The binder covers a largely helical surface of a bacterial Cdc6 C-terminal domain-containing protein, where charged and polar side chains mingle with nonpolar ones. The binder is an antibody Fv with a heavy chain (HC) and a light chain (LC). All structures and binding effects here are computed, not measured.

Target sequence: MQVLGDMENANHDDLKKEIERGAFVRAVFLAESLGLPKEETRNLQARALCQMAVEYRNALGTQKLARQYGFSRADLKETLNQYVEKLRHEGKVRMLEPSYDHHTRKYLTFEEWMALFFKKPDL

Starting design: VH: QVQLQQWGAGLLKPSETLSLTCAVYGGSIYLYTWSWIRQPPGKGLEWIGEIEVGKPPNYNPSLKSRVTMSVDTSKNQFSLKVSSVTAADTAVYFCARGSFPPNAFGVWGKGTTVTVSS VL: QSVLTQPPSASGTPGQRVSISCSGSSSNIGGYAVWWYQQLPGTAPKLLIFLNNYRPSGVPDRFSGSKSGTSASLAISGLRSEDEADYYCAANDSSDGAVVFGTGTKVTVL

In silico complex, binder last:
């Protein structure tokens, strides 16, 4: 098991840069390559899932990543709820506003999108 | 094995500013949210606020007007200031690493006792 | 500030099972994960349970968590003298936009 910080790892600066860019799927890949502890990697995985669901509204991608990262249906739902509250507290509600959903052909708030996402039993 | 070391002045007079620093060893300051939690003598835990590199801090609404948190990425440290202290600010102050979401505090500093005298 | 309600104390003899309730609302436990902390006398809190029922590395399996509706529970099976400590639940709260802690429960081993 590798510990970031004082360990001089070739990809440490790359991980920092991907996090600063908000490229969390890439950051998870780098964290796994660096052998970060499971709790630290899970933190980045949660960020990647929140980005895929909230920022990108990508249902298939969110489902795929949740399966890949081992997030249960309950874990994902609670993670997304907490991220939504964080965004509201920061005043960043733009991502939660209605956005066109190609599947339903309707404009959905994120909460509406999330309700539909979790109606499906196959997560 | 991430460790948090904290320090700061432990004895203050009313109206002074409390200032505490927490250094992060063995881990990245970028990967987490960083929090301060306090515990008055004989009482429970109170969350003061959190900060994440590159984002505005989030403070407990009851303390917001007096609290400032900052991150120094070059030193791998984060800090707390509480202005205009009174006896009610007497507590043990802990720094902690918060996971993204939920804010599970898996790594804690050892605590700094802050006493506000009369 | 919102607070999660816990009994002020609980007790048991070695080997017994002790349960600690944590009562909240729809603005916190009803929609957000619950975590639990153990605080031994004179020490910082230690994360005991996260995501309602998951144990971090190094926490014995005699500690377990559960959540139902707006309430959560921590159970300690096979109670030991080293379990004598204060226990706190915590969750995010949408009405406060902040982390809220439970009132704390002192567990005494008789």
């Amino acid at each position: 098991m590798q510990v970031l910080g004082d360990m001089e790892n070739a990809n440490h600066d790359d991980l920092k840069k991907e996090i600063e860019r908000g490229a969390f799927v890439r950051a998870v890949f780098l964290a796994e390559s660096l052998g970060l502890p499971k709790e630290e990697t899970r933190n980045l995985q949660a960020r990647a899932l929140c980005q895929m669901a909230v920022e990108y509204r990508n249902a298939l991608g969110t489902q795929k990543l949740a399966r890949q990262y081992g997030f249960s249906r309950a874990d994902l739902k609670e993670t997304l709820n907490q991220y939504v509250e964080k965004l509201r507290h920061e005043g960043k509600v733009r991502m939660l506003e209605p956005s066109y959903d190609h599947h339903t052909r309707k404009y959905l708030t994120f909460e509406e999108w999330m309700a539909l996402f979790f109606k499906k039993p196959d997560l | 094995q991430v460790q948090l070391q904290q320090w700061g002045a432990g004895l203050l007079k009313p109206s002074e500013t409390l200032s505490l620093t927490c250094a992060v060893y063995g881990g990245s300051i970028y990967l987490y949210t960083w929090s301060w939690i306090r515990q008055p003598p004989g009482k429970g835990l109170e969350w003061i606020g959190e900060i994440e590199v590159g984002k505005p801090p989030n403070y407990n609404p009851s303390l917001k007007s007096r609290v400032t948190m900052s991150v120094d990425t070059s030193k791998n440290q984060f800090s707390l200031k509480v202005s205009s202290v009174t006896a009610a600010d007497t507590a043990v102050y802990f720094c902690a690493r918060g996971s993204f979401p939920p804010n599970a505090f898996g790594v804690w500093g050892k605590g700094t006792t802050v006493t506000v005298s009369s | 500030q919102s607070v999660l309600t816990q009994p002020p104390s609980a007790s048991g003899t070695p080997g017994q099972r002790v349960s600690i309730s944590c009562s909240g609302s729809s603005s916190n436990i009803g929609g957000y994960a619950v975590w639990w902390y153990q605080q031994l006398p004179g020490t910082a809190p230690k994360l005991l349970i996260f995501l309602n029922n998951y144990r971090p590395s190094g926490v014995p399996d005699r500690f377990s968590g559960s959540k139902s509706g707006t309430s959560a529970s921590l159970a300690i099976s096979g109670l030991r003298s080293e379990d004598e400590a204060d226990y706190y639940c915590a969750a995010n709260d949408s009405s406060d936009g902040a982390v809220v802690f439970g009132t704390g429960t002192k567990v005494t081993v008789l």

Numbering runs sequentially along each chain rather than following an antibody scheme. Binder residues carry HC or LC, and unprefixed residues belong to the target. Each variant is built on and compared with the best design so far, called the working design.

## Variant 1: HC 32

The predicted outcome for HC Y32->N, compared with the starting design, is a wash. The tyrosine, in CDR-H1, rests against target N43. The asparagine variant cannot be placed reliably, so contacts do not explain the tie. The start remains the working design.

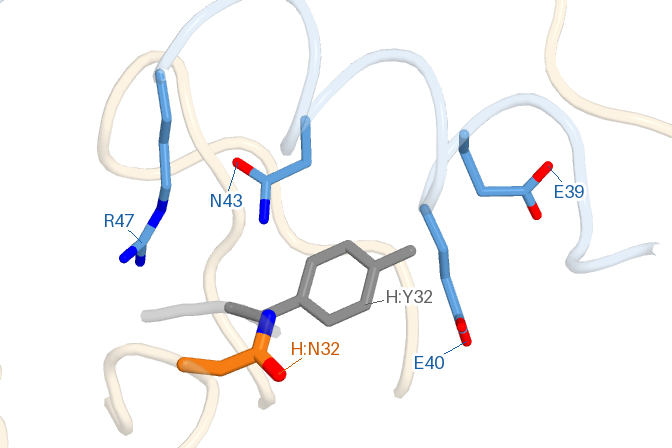
HC Y32->N near target E39, E40, N43 and R47, with the old side chain gray, the new one orange and target residues blue. Here and below, any dashes link polar atoms that lie close in one sampled model; a bond that most other predictions lack is treated as absent in the text.

## Variant 2: HC 100 and LC 92

For HC F100->P + LC N92->L, we'd expect weaker binding than the working design's. HC F100, in CDR-H3, lies against target A46, R47, C50, Y83 and K86 and has a backbone hydrogen bond with N43. LC N92, in CDR-L3, has no consistent partner. Losing the ring is a plausible cost, but the new pose is uncertain and the mutations come together. Neither is kept.

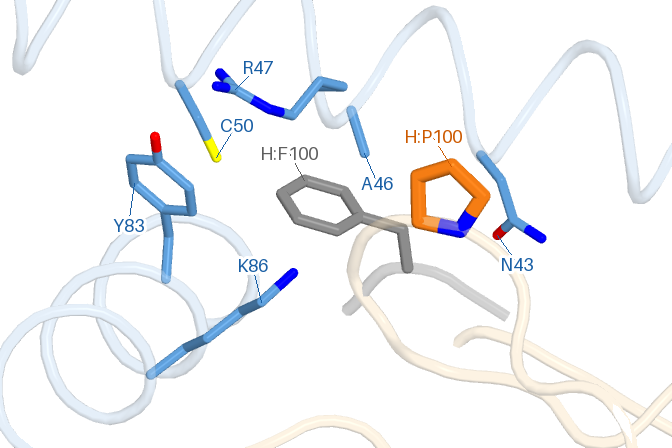
HC F100->P among target N43, A46, R47, C50, Y83 and K86.

## Variant 3: HC 100 and LC 52

HC F100->S + LC N52->S reduces predicted affinity and is dropped. Serine is probably too small and polar to replace the phenylalanine's packing. In CDR-L2, shortening LC N52 may also cost its hydrogen bond to target E78. With no dependable pose, both explanations remain inferences.

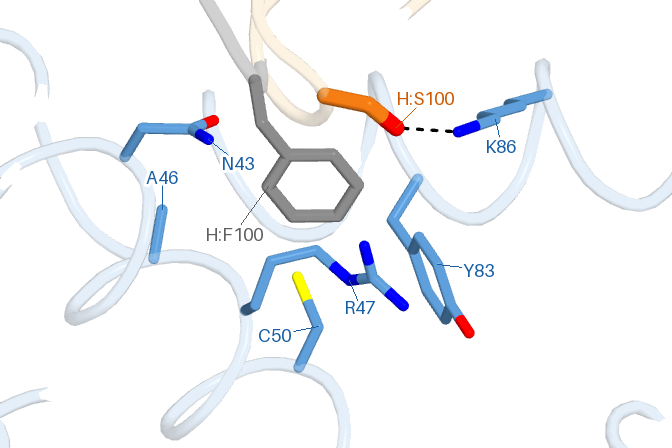
HC F100->S beside target A46, R47, C50 and Y83.

## Variant 4: HC 32 and HC 100

With HC Y32->A + HC F100->H, modelled binding trails that of the working design, which stays unchanged. Alanine removes the ring that meets target N43, while histidine offers a smaller, more polar ring to the patch around A46 and C50. Either could matter, and the variant's placement is unresolved.

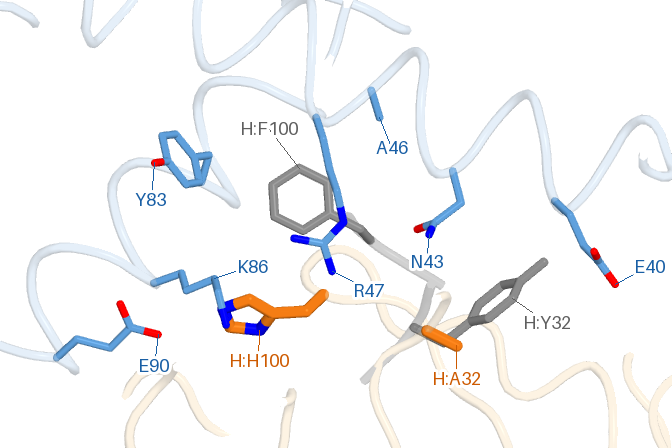
HC Y32->A + HC F100->H, laid onto the earlier design's pose, near target E40, N43, A46, R47 and Y83.

## Variant 5: LC 33 and LC 92

The binder with LC A33->S + LC N92->L is a stronger predicted hit than the working design. LC A33, in CDR-L1, only grazes target E78 and Q82, whereas serine makes side-chain and backbone hydrogen bonds with E85. Leucine gives the previously unengaged LC position 92 a packing partner in target H89.

The binder also shifts: LC L51 settles against E78 and Q82, HC K55 leaves the like-charged R47, and HC F100 loses touch with K86. The gain could come from either mutation or from the rearrangement, and both mutations carry forward.

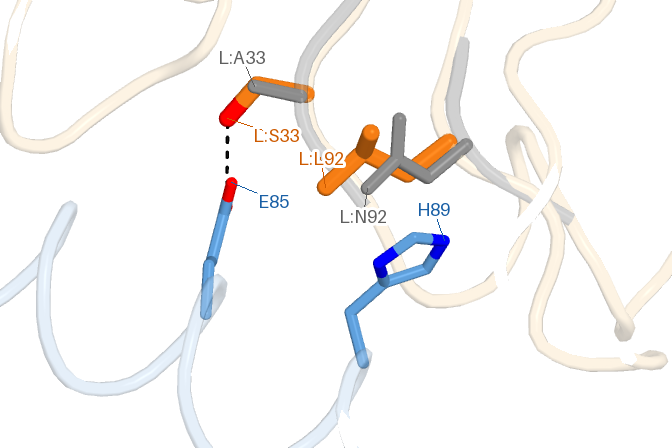
LC A33->S + LC N92->L near target E85 and H89, with the old binder laid onto the new pose.

## Variant 6: HC 30 and HC 100

Relative to the working design, HC Y30->F + HC F100->I is predicted to strongly disfavor complex formation. HC Y30, in CDR-H1, leans on target K16, and phenylalanine removes only its hydroxyl. Isoleucine keeps HC position 100 hydrophobic, but its branched shape may fit poorly where a flat ring lay. No trustworthy pose is available to check this, and the pair is discarded.

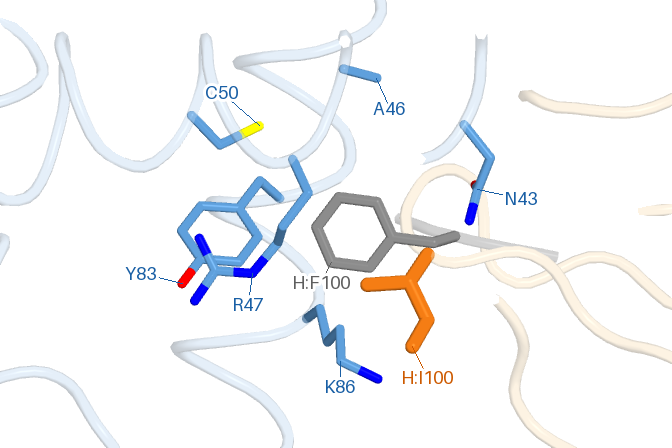
HC F100->I among target A46, R47, C50 and Y83.

## Variant 7: LC 32 and LC 50

For LC Y32->S + LC F50->R, the computed outcome against the working design is a loss. The CDR-L1 tyrosine sits against target H89, while serine merely brushes E85. In the framework, arginine turns a glancing contact with E78 into a salt bridge, and HC F100 gains a backbone hydrogen bond with N43. These polar gains may not repay the lost packing, since charged groups must shed water to pair. Neither mutation is kept.

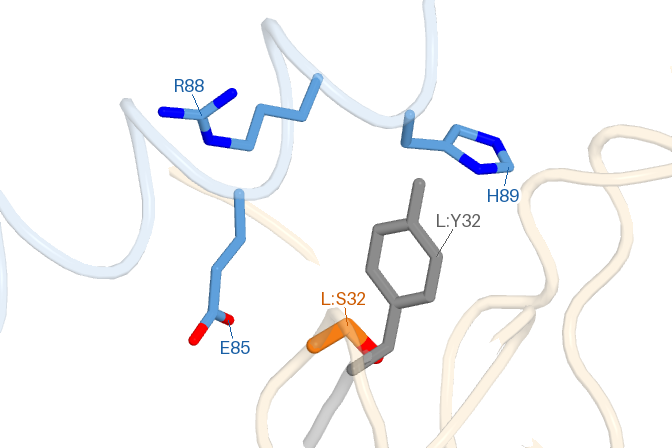
LC Y32->S near target E85, R88 and H89.

## Variant 8: HC 32 and HC 101

For HC Y32->S + HC P101->F, we'd expect binding on par with the working design's. Serine gives up the contact with target N43. In CDR-H3, the proline fits against T79, Q82 and Y83, whereas phenylalanine meets A46 and T79.

The pose moves, bringing target E90 into a salt bridge with HC K55 but also near the like-charged HC E52. HC N58 gains a hydrogen bond to H89, while backbone hydrogen bonds from CDR-H1 to E40 and R47 disappear, as does HC P102's contact with Q82. The trades appear to cancel, and the working design stands.

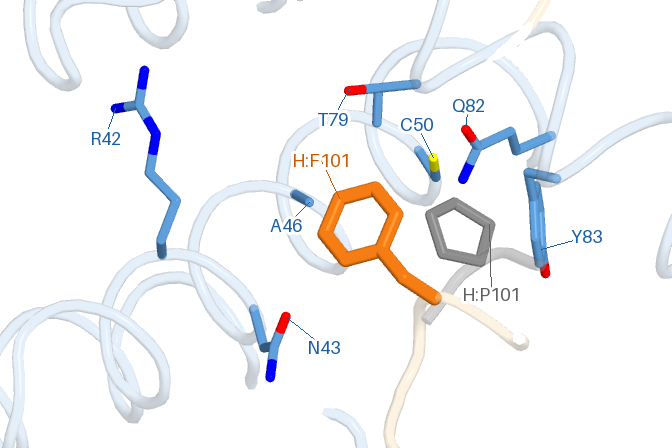
HC P101->F near target A46, T79, Q82 and Y83.

## Variant 9: LC 32

LC Y32->F is about neutral for predicted affinity and is not adopted. Phenylalanine preserves the packing against target H89 and also reaches R88. This suggests that the ring does the useful work here and the hydroxyl adds little.

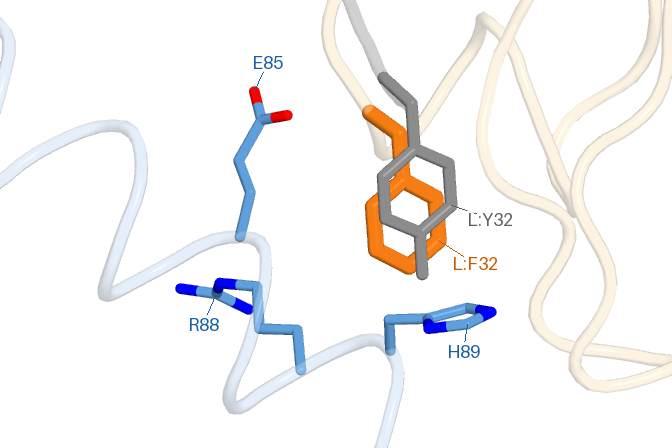
LC Y32->F beside target E85, R88 and H89.

## Variant 10: HC 32

With HC Y32->L, modelled binding falls behind the working design's, so tyrosine stays. Both side chains lie against target N43, leaving the loss unexplained by contacts. A strict need for an aromatic ring is doubtful, because variants with asparagine or serine here tied their working designs.

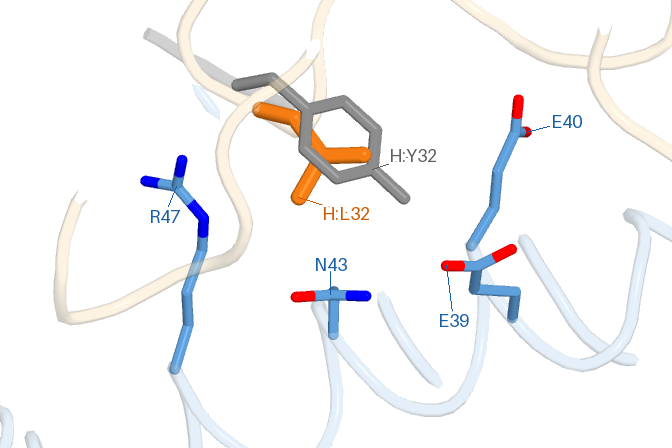
HC Y32->L near target E39, E40, N43 and R47.

## Variant 11: HC 100

The binder with HC F100->P is a far weaker predicted hit than the working design and is set aside. This time the mutation stands alone, so the loss belongs to it. Although no reliable pose emerges, proline probably cannot span target A46, R47, C50 and Y83 as phenylalanine does, and its constrained backbone may distort the loop.

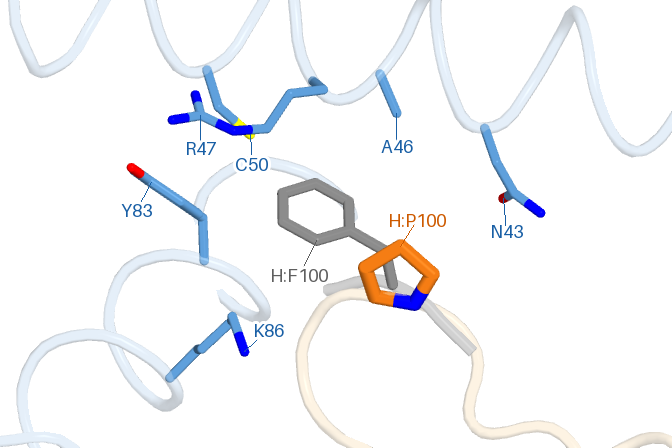
HC F100->P beside target A46, R47, C50 and Y83.

## Variant 12: HC 102

Relative to the working design, HC P102->N is predicted to favor complex formation, and it carries forward. This CDR-H3 proline touches target Q82 but has no polar side-chain group. Asparagine keeps the packing and adds a hydrogen bond to Q82, while HC F100 regains contact with K86. The added bond, a more flexible loop, or both could account for the gain.

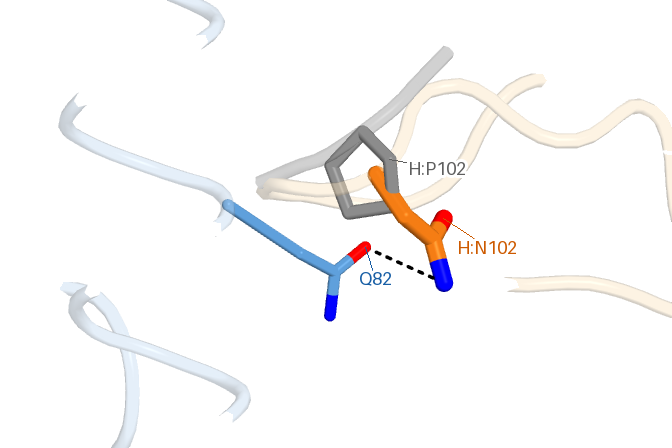
HC P102->N beside target Q82.

## Variant 13: LC 32 and LC 51

The computed outcome for LC Y32->F + LC L51->N, against the working design, is a gain, and both are kept. Phenylalanine maintains the tyrosine's contacts with target E85 and H89. In CDR-L2, asparagine retains the leucine's packing against E78 and Q82 and adds a hydrogen bond to E78.

Elsewhere, target Q82 trades a hydrogen bond with HC N102 for one with LC S33, and LC D93 loses its backbone hydrogen bond with H89. Since LC Y32->F alone was neutral, albeit in an earlier design, the asparagine's match to its polar neighbours is the likelier cause.

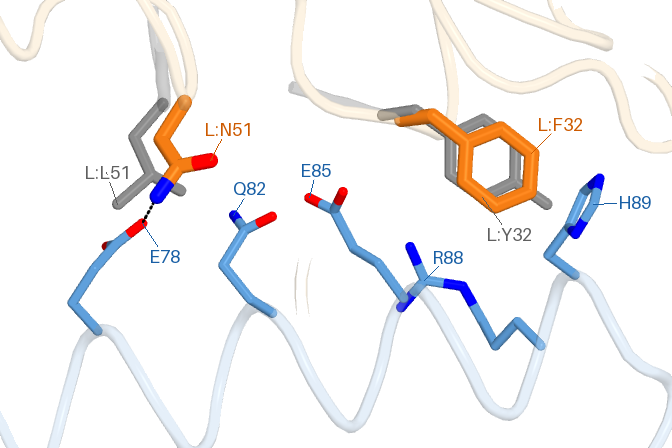
LC Y32->F + LC L51->N near target E78, Q82, E85, R88 and H89.

## Variant 14: HC 52 and HC 99

For HC E52->W + HC S99->Q, we'd expect much weaker binding than the working design's. The CDR-H2 glutamate forms a salt bridge with target R47, which tryptophan hardly reaches. In CDR-H3, glutamine replaces a faint contact with N43 by hydrogen bonds to E39 and N43.

The binder shifts, pairing HC E50 with K86 but breaking CDR-H1 hydrogen bonds to K16 and E40. The lost R47 bridge and the added bulk may outweigh the new bonds, though neither mutation is tested alone. Both are dropped.

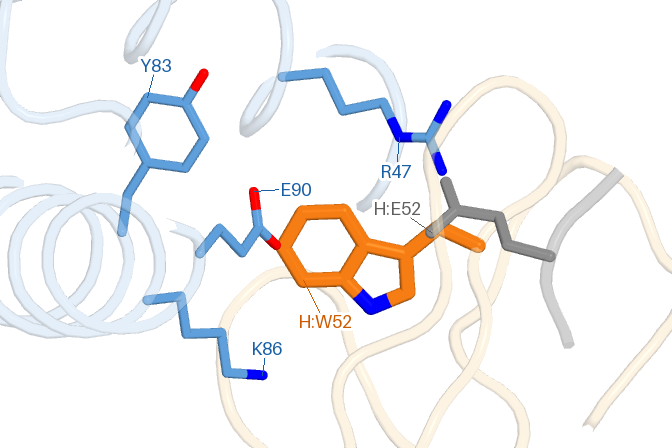
HC E52->W near target R47, Y83, K86 and E90.

## Variant 15: LC 31

With LC G31->D, modelled binding resembles the working design's, and glycine stays. This CDR-L1 position skims target E85 and R88 as glycine, and only E85 as aspartate. It seems too peripheral for the added charge to matter.

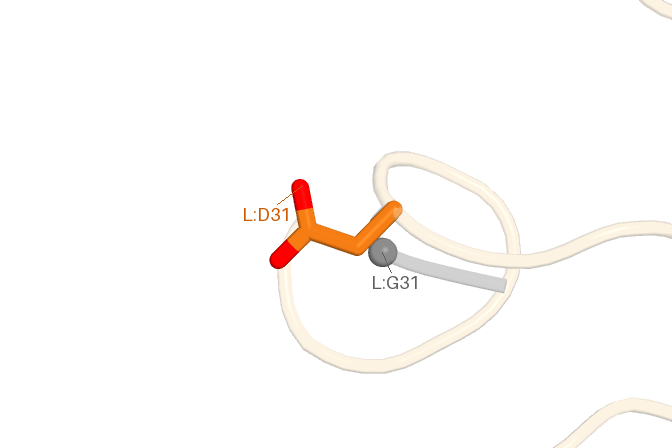
LC G31->D, with no target residue close enough to be drawn.

## The final design

The best design overall is variant 13, which carries HC P102->N + LC Y32->F + LC A33->S + LC L51->N + LC N92->L. Its predicted binding is far better than the start's, and its interface is modelled with confidence.

Final sequence: VH: QVQLQQWGAGLLKPSETLSLTCAVYGGSIYLYTWSWIRQPPGKGLEWIGEIEVGKPPNYNPSLKSRVTMSVDTSKNQFSLKVSSVTAADTAVYFCARGSFPNNAFGVWGKGTTVTVSS VL: QSVLTQPPSASGTPGQRVSISCSGSSSNIGGFSVWWYQQLPGTAPKLLIFNNNYRPSGVPDRFSGSKSGTSASLAISGLRSEDEADYYCAALDSSDGAVVFGTGTKVTVL

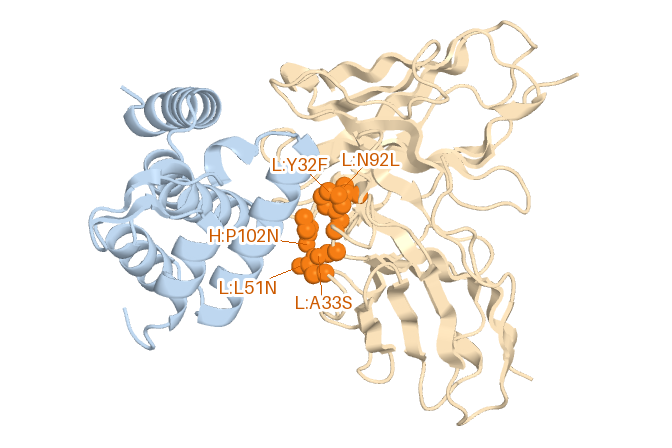
The whole final complex, with the target pale blue, the binder pale orange and side chains that differ from the start as orange spheres.

## What this target wants

The predictions favor phenylalanine at HC 100, lying against target A46, R47, C50, Y83 and K86. Around it, the best design retains HC L31 against I19 and L44, and the acidic HC E52 opposite R47.

Along target E78, Q82 and E85, they favor compact, neutral hydrogen-bonding side chains: asparagine at HC 102 and LC 51, and serine at LC 33. Near H89 they favor packing, from an aromatic ring at LC 32 and leucine at LC 92. The support for LC 33, LC 51 and LC 92 comes from paired mutations.

Above all, the predictions argue against replacing HC F100, since every variant that does so fares worse. They also disfavor leucine at HC 32, enlarging HC 52 and HC 99 together, and trading the LC 32 ring for a salt bridge elsewhere.